# Mutations in a minibinder designed against a ComF family protein

The target, a ComF family protein from Bacillota or possibly one domain of it: MNKLYESSRQWPEAVLRLLYPPRCLICRKVLAASDPPGSPCCRKCQAEVPLAGLYCPWCGCFYRGPGECCPNSGPLRALFALFFYQGEWRKMLHRLKYQGQRQLTRPLGNWLGTALLGTGWALDMVVFIPQHPRKTLHRGYNQSQLIARQVAQALKLPLIPALEKIADTPSQTGLSRNERQKNIVGTFALLKALPPGKTVLLIDDIYTTGATMKEAAAVLSRSRVKVYGAVAAFQAHT

The starting design, an 81-residue minibinder: SNEERVKKLVKEMSIEDLEIFEELLRKRLLDNGYEYDKDGNLLRDITGGPNGIDPDKDPESYEISRMLKFVVDLLKERRAQ

In silico complex, binder last:
């Protein structure tokens, strides 16, 4: 019965596919009938991504649970990543980050949030890595914030703008020796105090060395919160 | 032109087929973060864009939005007769 009803909708669906063929989120190729139905990615791109998983913030190794790959992992208790930062996946994130394709944040963030439901983490709120105001003026959006919005929606958690980026000044000309020592001050500041004892999910688009997320997690931990990390892409270390 | 051929094809749809086509167009736009009101005007850009769909950054969604407006207006015309 349902298949007969679905058959009767063939003409409008055929016209839609002819005019606006669906494309792989990652590589942009037109999705073929042989690609997994309902998937945002073609078969090739899906086969090239490892499944979502937990990674140690210190060594980058995959592990099953929080905290027990490396001793003293710091304020970032665990990291969840959706895929490795390589190949066509890297190119897709480049389009989001540098070519203004912010529409990619909705399917990407929904995918990440849905995958995070499987972790069993007891989370209270979602926070994101902030962008410096000058970059917001130039780029027009913060991709990590947009991803985090969709993650918060999928997890049914509040999205909290808890952090601001204070400085990102690479030029040091004109600074005194005292001023240069003060430039060791952290990149982030706490914009909004968080209730002690809560568990925070910190969102960014890419995890490479982890310096950004580890620094942000340290700032958040001043409110005596537990911090878990999640990113779309993880750059594996050898 | 190809745009005129496409509009001819859509105009040949029944009211029932046009209603299904409208639903499908709306789903495609929503999947990309664009919610439209019943008149075919942008209600909400969930991605936070300032002025609707940028045709240079998201040309597919831009063209789908134009087709949605065409279908909405066509349905209004046919239902008024």
């Amino acid at each position: 019965m349902n298949k007969l009803y679905e058959s009767s909708r063939q003409w409008p669906e055929a016209v839609l596919r002819l005019l606006y063929p669906p494309r792989c989120l990652i590589c942009r190729k037109v999705l073929a009938a042989s690609d997994p139905p309902g998937s945002p990615c073609c078969r090739k791109c899906q086969a090239e991504v490892p499944l979502a998983g937990l990674y140690c913030p210190w060594c980058g190794c995959f592990y099953r649970g929080p905290g027990e790959c490396c001793p003293n992992s710091g304020p970032l208790r665990a990291l969840f990543a959706l895929f490795f930062y390589q190949g066509e996946w890297r190119k897709m994130l480049h389009r989001l980050k540098y070519q203004g394709q912010r529409q990619l944040t909705r399917p990407l963030g929904n995918w990440l949030g849905t995958a995070l439901l499987g972790t069993g983490w007891a989370l209270d709120m979602v926070v994101f890595i902030p962008q410096h105001p000058r970059k917001t003026l130039h780029r027009g959006y913060n991709q990590s914030q947009l991803i985090a919005r969709q993650v918060a929606q999928a997890l049914k958690l509040p999205l909290i703008p808890a952090l601001e980026k204070i400085a990102d000044t690479p030029s040091q000309t004109g600074l005194s020796r005292n001023e240069r020592q003060k430039n060791i001050v952290g990149t982030f500041a706490l914009l909004k105090a968080l209730p002690p004892g809560k568990t925070v999910l910190l969102i960014d688009d890419i995890y490479t060395t982890g310096a950004t997320m580890k620094e942000a997690a340290a700032v958040l931990s001043r409110s005596r919160v537990k911090v878990y990390g999640a990113v779309a892409a993880f750059q594996a270390h050898t | 032109s190809n745009e005129e051929r496409v509009k001819k094809l859509v105009k040949e749809m029944s009211i029932e087929d046009l209603e299904i086509f409208e639903e499908l167009l709306r789903k495609r736009l929503l999947d990309n973060g664009y919610e439209y009101d019943k008149d075919g005007n942008l209600l909400r850009d969930i991605t936070g864009g300032p002025n609707g769909i940028d045709p240079d950054k998201d040309p597919e969604s831009y063209e789908i939005s134009r087709m949605l407006k065409f279908v909405v207006d066509l349905l209004k015309e046919r239902r008024a007769q």

The site combines a largely hydrophobic stretch of the target, from W11 to Y20, with a polar region around R102, Q103, R106 and R149. The binder meets it with three helices and their connecting loops. All structures and binding effects described here are computed, and none has been measured.

Each variant is made from, and compared with, the best design so far, called the reference. Mutations always refer to the binder.

## 1. L30→E

L30, in helix 2, hydrogen-bonds through its backbone to target R106. Glutamate here improves predicted binding and is carried forward. The backbone of E30 bonds to target R149 instead. That bond needs no particular side chain, but an acid plausibly suits these arginine-rich surroundings better than leucine.

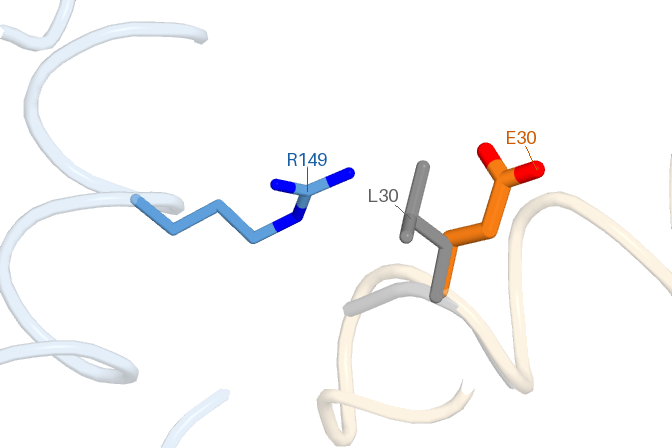
L30→E near target R149, with the old binder laid onto the new pose, the old side chain gray, the new one orange and the target blue. These views use one predicted model apiece and draw its polar contacts as dashes; the discussion ignores those that don't recur across predictions.

## 2. L24→D

L24, in helix 2, rests against target P12, E13 and L16. With aspartate, predicted binding is reduced. D24 hardly reaches these residues, and a salt bridge gained between binder E30 and target R149 does not compensate. The short acid probably gives up nonpolar packing while bringing a like charge toward E13.

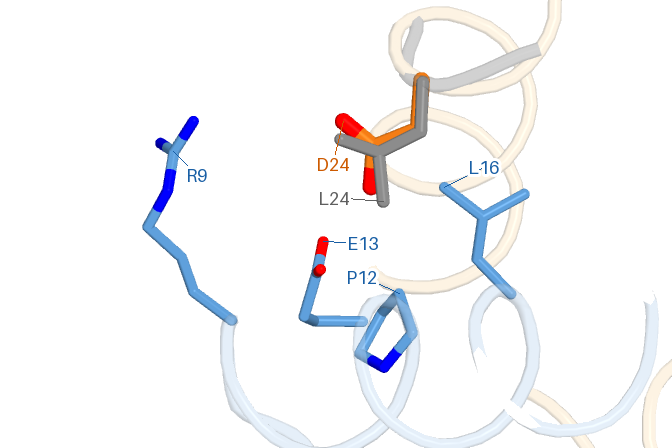
L24→D with target R9, P12, E13 and L16.

## 3. K27→E

K27, in helix 2, forms a hydrogen bond with target Q153. Reversing its charge leaves predicted binding essentially unchanged, and lysine stays. E27 loses the bond and only grazes target R9, while binder E30 pairs with target R149. Either the original bond matters little or gains elsewhere offset it.

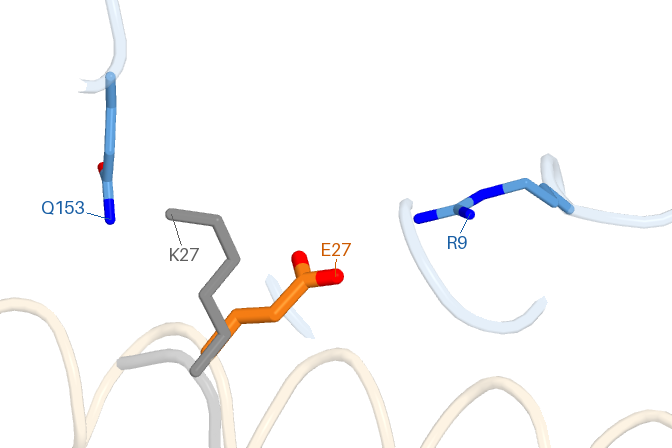
K27→E with target R9 and Q153.

## 4. D17→I

D17, in helix 2, lies against target P12. Isoleucine is predicted to be harmless but no better, and is not retained. I17 touches target S8 as well as P12, so extra nonpolar surface here apparently earns little.

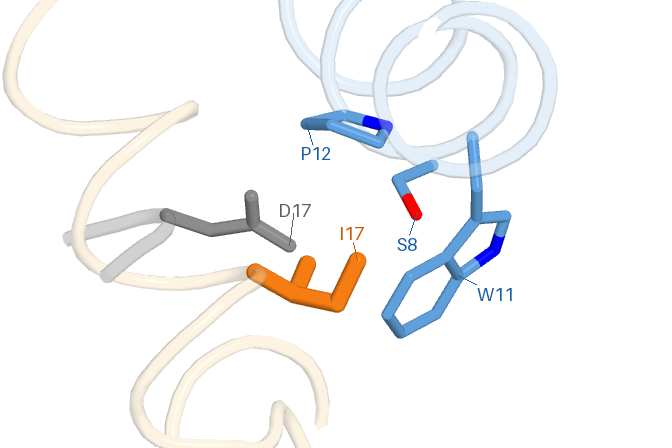
D17→I with target S8, W11 and P12.

## 5. I46→V

The loop residue I46 makes only glancing contact with target Q145 and R149. Predicted binding is about the same with valine, so the reference stands. V46 forms a backbone hydrogen bond to R149, while binder D45 loses its salt bridge with target R102. The deleted methylene seems to contribute little.

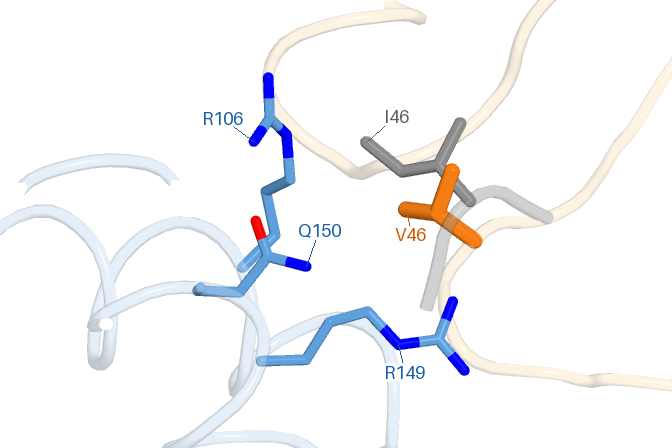
I46→V with target R106, R149 and Q150, the old binder laid onto the new pose.

## 6. D58→G

D58, in the loop before helix 3, only brushes target R102 and Q103. Glycine sharply reduces predicted binding. G58 still skims Q103, and the contacts do not explain so large an effect. Aspartate may stabilize the start of the helix, which flexible glycine could loosen.

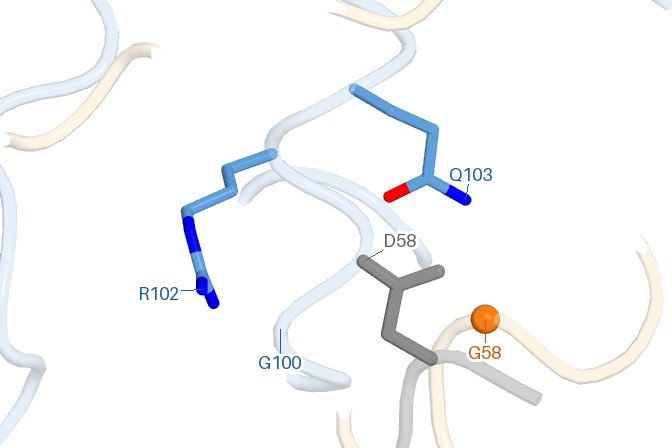
D58→G with target G100, R102 and Q103.

## 7. L25→Y

L25, in helix 2, has marginal contact with target L16 and Y20. Tyrosine is predicted to be very harmful. Y25 does pack against L16, but binder M13 loses contact with target V15. The bulky ring may disturb how the binder's helices sit together.

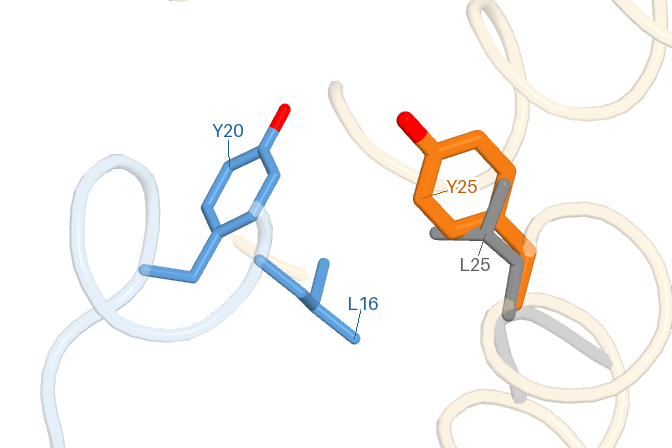
L25→Y with target L16 and Y20.

## 8. Y34→W

The loop residue Y34 both lies against target R102 and hydrogen-bonds to it. Predicted binding is reduced with tryptophan. The pose shifts, and W34 rests on target Q103 instead. The larger ring, which lacks a hydroxyl, probably cannot reproduce tyrosine's fit with the arginine.

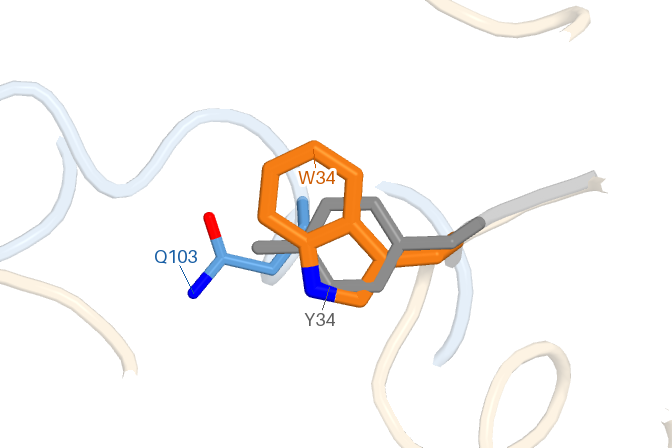
Y34→W with target Q103, the old binder laid onto the new pose.

## 9. L24→F

Phenylalanine replaces the helix 2 leucine that contacts target P12, E13 and L16. Predicted binding is improved, and this variant becomes the reference. F24 keeps all these partners. Binder N2 and V6 now engage target L18, and N2 also reaches L19, while binder D17 and I20 leave target P12. Together with the aspartate result, this suggests that position 24 rewards a large hydrophobic side chain.

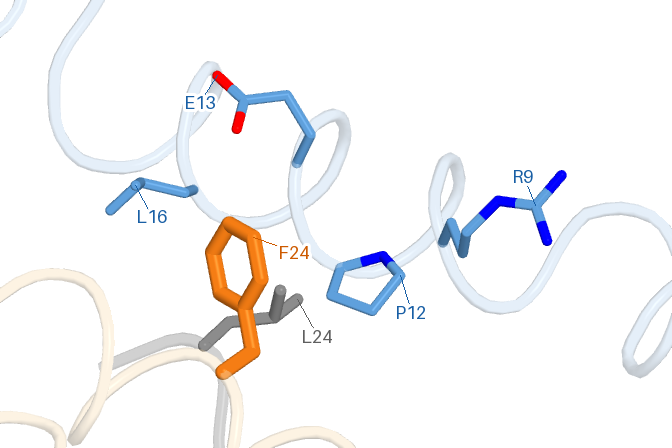
L24→F with target R9, P12, E13 and L16.

## 10. N32→Y

N32, in helix 2, sits against target Q103 and makes a backbone hydrogen bond to target R102. The mutation causes a large reduction in predicted binding. Y32 keeps both interactions and adds target R106, but binder I20 and F21 leave target W11, and binder N2 slips off target L19. Accommodating the ring may unseat the hydrophobic part of the interface.

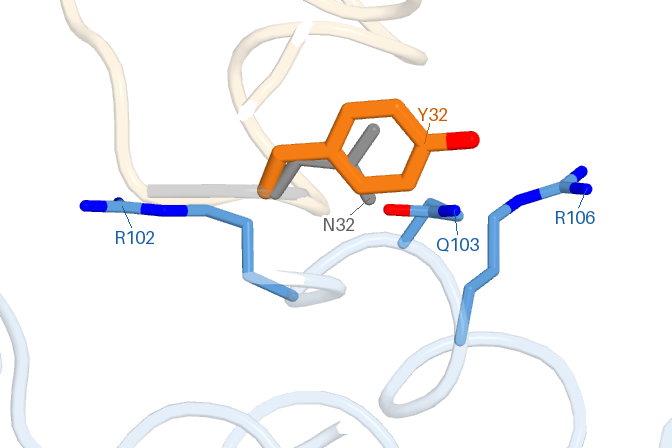
N32→Y with target R102, Q103 and R106.

## 11. I20→E

I20, in helix 2, contacts target W11. Glutamate leaves predicted binding about level and is not adopted. E20 also lies against W11, presumably because its methylenes can meet the ring while its charge stays in solvent.

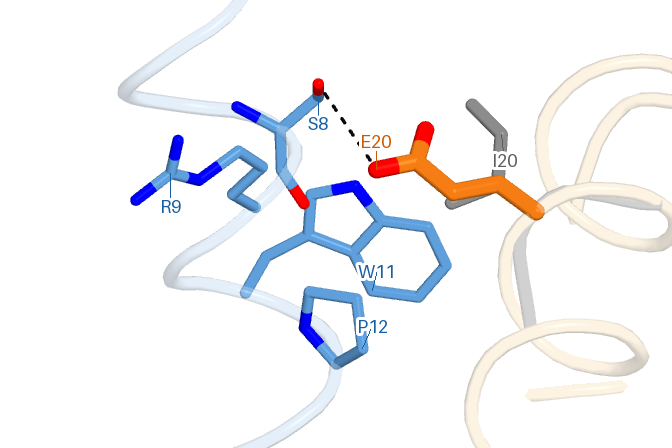
I20→E with target S8, R9, W11 and P12.

## 12. M13→Q

M13, in the loop between helices 1 and 2, also rests on target W11. Glutamine is predicted to be harmful. Q13 keeps that contact, but binder I20 loses W11 and binder N2 releases target L18 and L19. Nonpolar methionine may help position the first two helices in a way that an amide cannot.

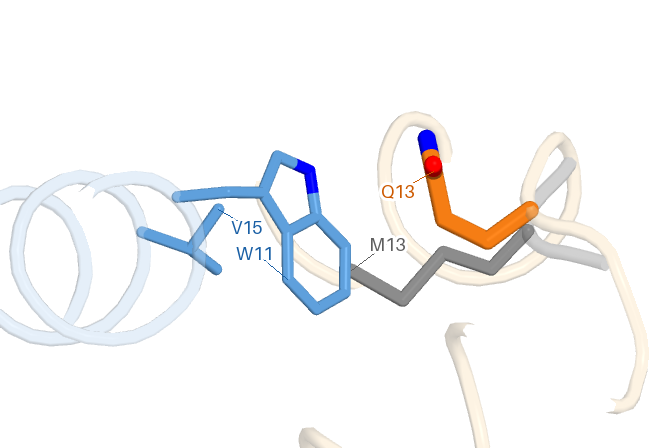
M13→Q with target W11 and V15.

## 13. N2→G

N2, in helix 1, hydrogen-bonds to the backbone of target L18 and packs against L19. Predicted binding is greatly reduced with glycine. G2 has no stable target contact, and binder I64 loses target L16. Removing the amide probably frees an anchor, although glycine may also fray the helix.

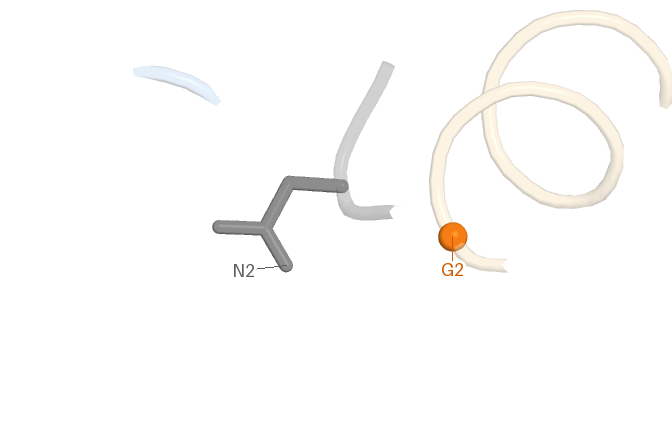
N2→G, with the old binder laid onto the new pose and no target residue close enough to draw.

## 14. I46→P + E63→A

In the current reference, loop residue I46 lies against target R149, and E63, in helix 3, against target L19. The pair is predicted to be helpful, and both mutations are carried forward. P46 makes no lasting target contact, while A63 stays on L19. Binder D31 gains packing against target R149 and binder N32 against target R102, though the bond from binder K27 to target Q153 disappears. Proline may stiffen the loop, and alanine may suit a leucine neighbor better than an acid does, but their contributions cannot be separated.

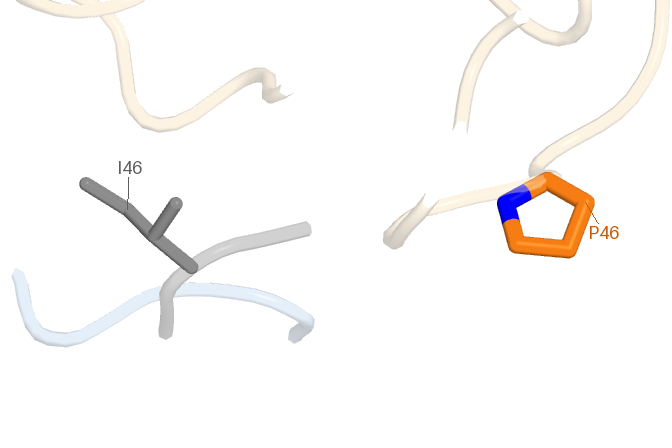
I46→P, with the old binder laid onto the new pose and no target residue close enough to draw.

## 15. D17→Q

D17, in helix 2, now touches target W11. Predicted binding is effectively unchanged by glutamine, so aspartate remains. Q17 makes the same contact. As with isoleucine, the result suggests that this position has no strong chemical preference.

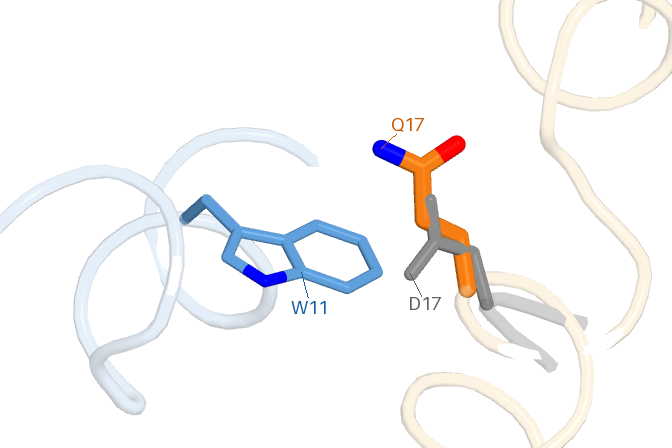
D17→Q with target W11.

## 16. E30→D

E30, in helix 2, is only loosely in touch with target R149. Shortening it is predicted to be neutral, and glutamate is kept. D30 makes a backbone hydrogen bond to R149, while binder E60 loses contact with target Q103. Both acids performing alike fits a preference for charge over exact reach.

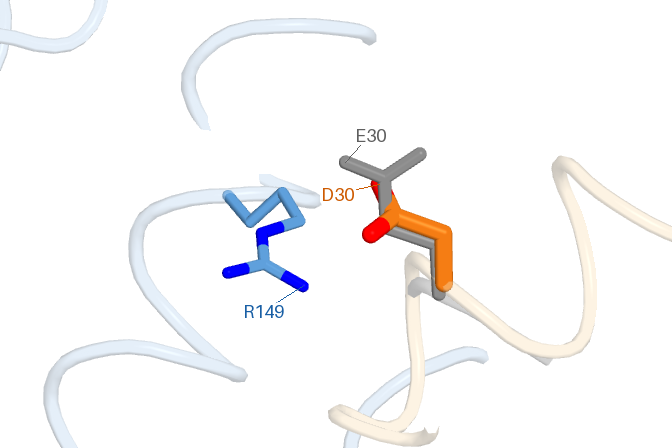
E30→D with target R149.

## 17. L9→M + M67→F

L9, in helix 1, scarcely meets target L18, while M67, in helix 3, lies against target L19. Together the mutations reduce predicted binding. M9 packs against L18 and F67 against L19, but binder N2 and A63 both lose L19. Crowding around that leucine is a possible cause, though neither mutation can be blamed individually.

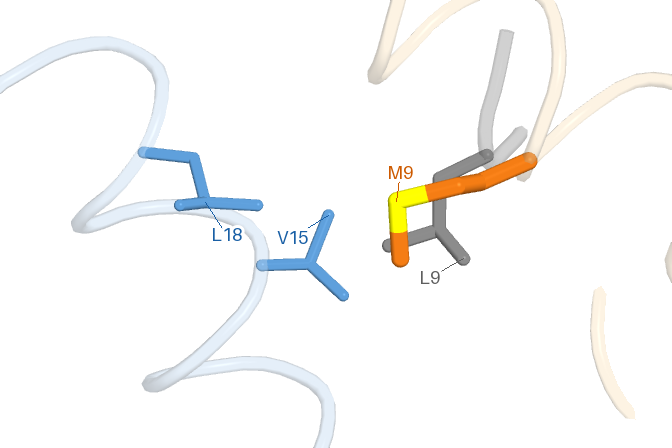
L9→M with target V15 and L18.

## The final design and the preferences of the site

The best design is variant 14, which carries L24→F + L30→E + I46→P + E63→A. Its predicted binding is greatly improved over the start, and its interface is modelled with confidence.

Final sequence: SNEERVKKLVKEMSIEDLEIFEEFLRKRLEDNGYEYDKDGNLLRDPTGGPNGIDPDKDPESYAISRMLKFVVDLLKERRAQ

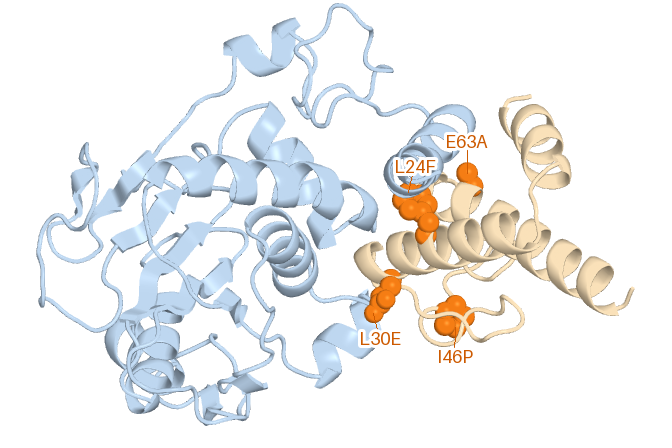
The whole final complex, with the target pale blue, the binder pale orange and the side chains that differ from the start as orange spheres.

On the target's hydrophobic stretch, the predictions favor phenylalanine at binder position 24, against target P12, E13 and L16, and methionine at binder position 13, beside target W11. They also favor keeping binder N2, whose amide bonds to the backbone of target L18. Binder V6, F21, A63, I64 and M67 add nonpolar cover across target W11 to L19, while binder positions 17 and 20 tolerate the changes tried.

In the polar region, the predictions favor an acid at binder position 30, the compact N32 and the hydroxyl-bearing Y34, the last two against target R102. They also favor retaining binder D58. Untested contacts complete this side of the model: binder D45 and E60 pair with target R102 and R106, binder R28 pairs with target E13, and binder D31 hydrogen-bonds to target Q150 and Q153. P46 and A63 are supported only as a pair.

The predictions disfavor glycine at binder positions 2 and 58, aspartate at 24, glutamine at 13, added aromatic bulk at 25, 32 and 34, and M9 combined with F67. At this site, they favor a new contact mainly when the rest of the interface stays well seated.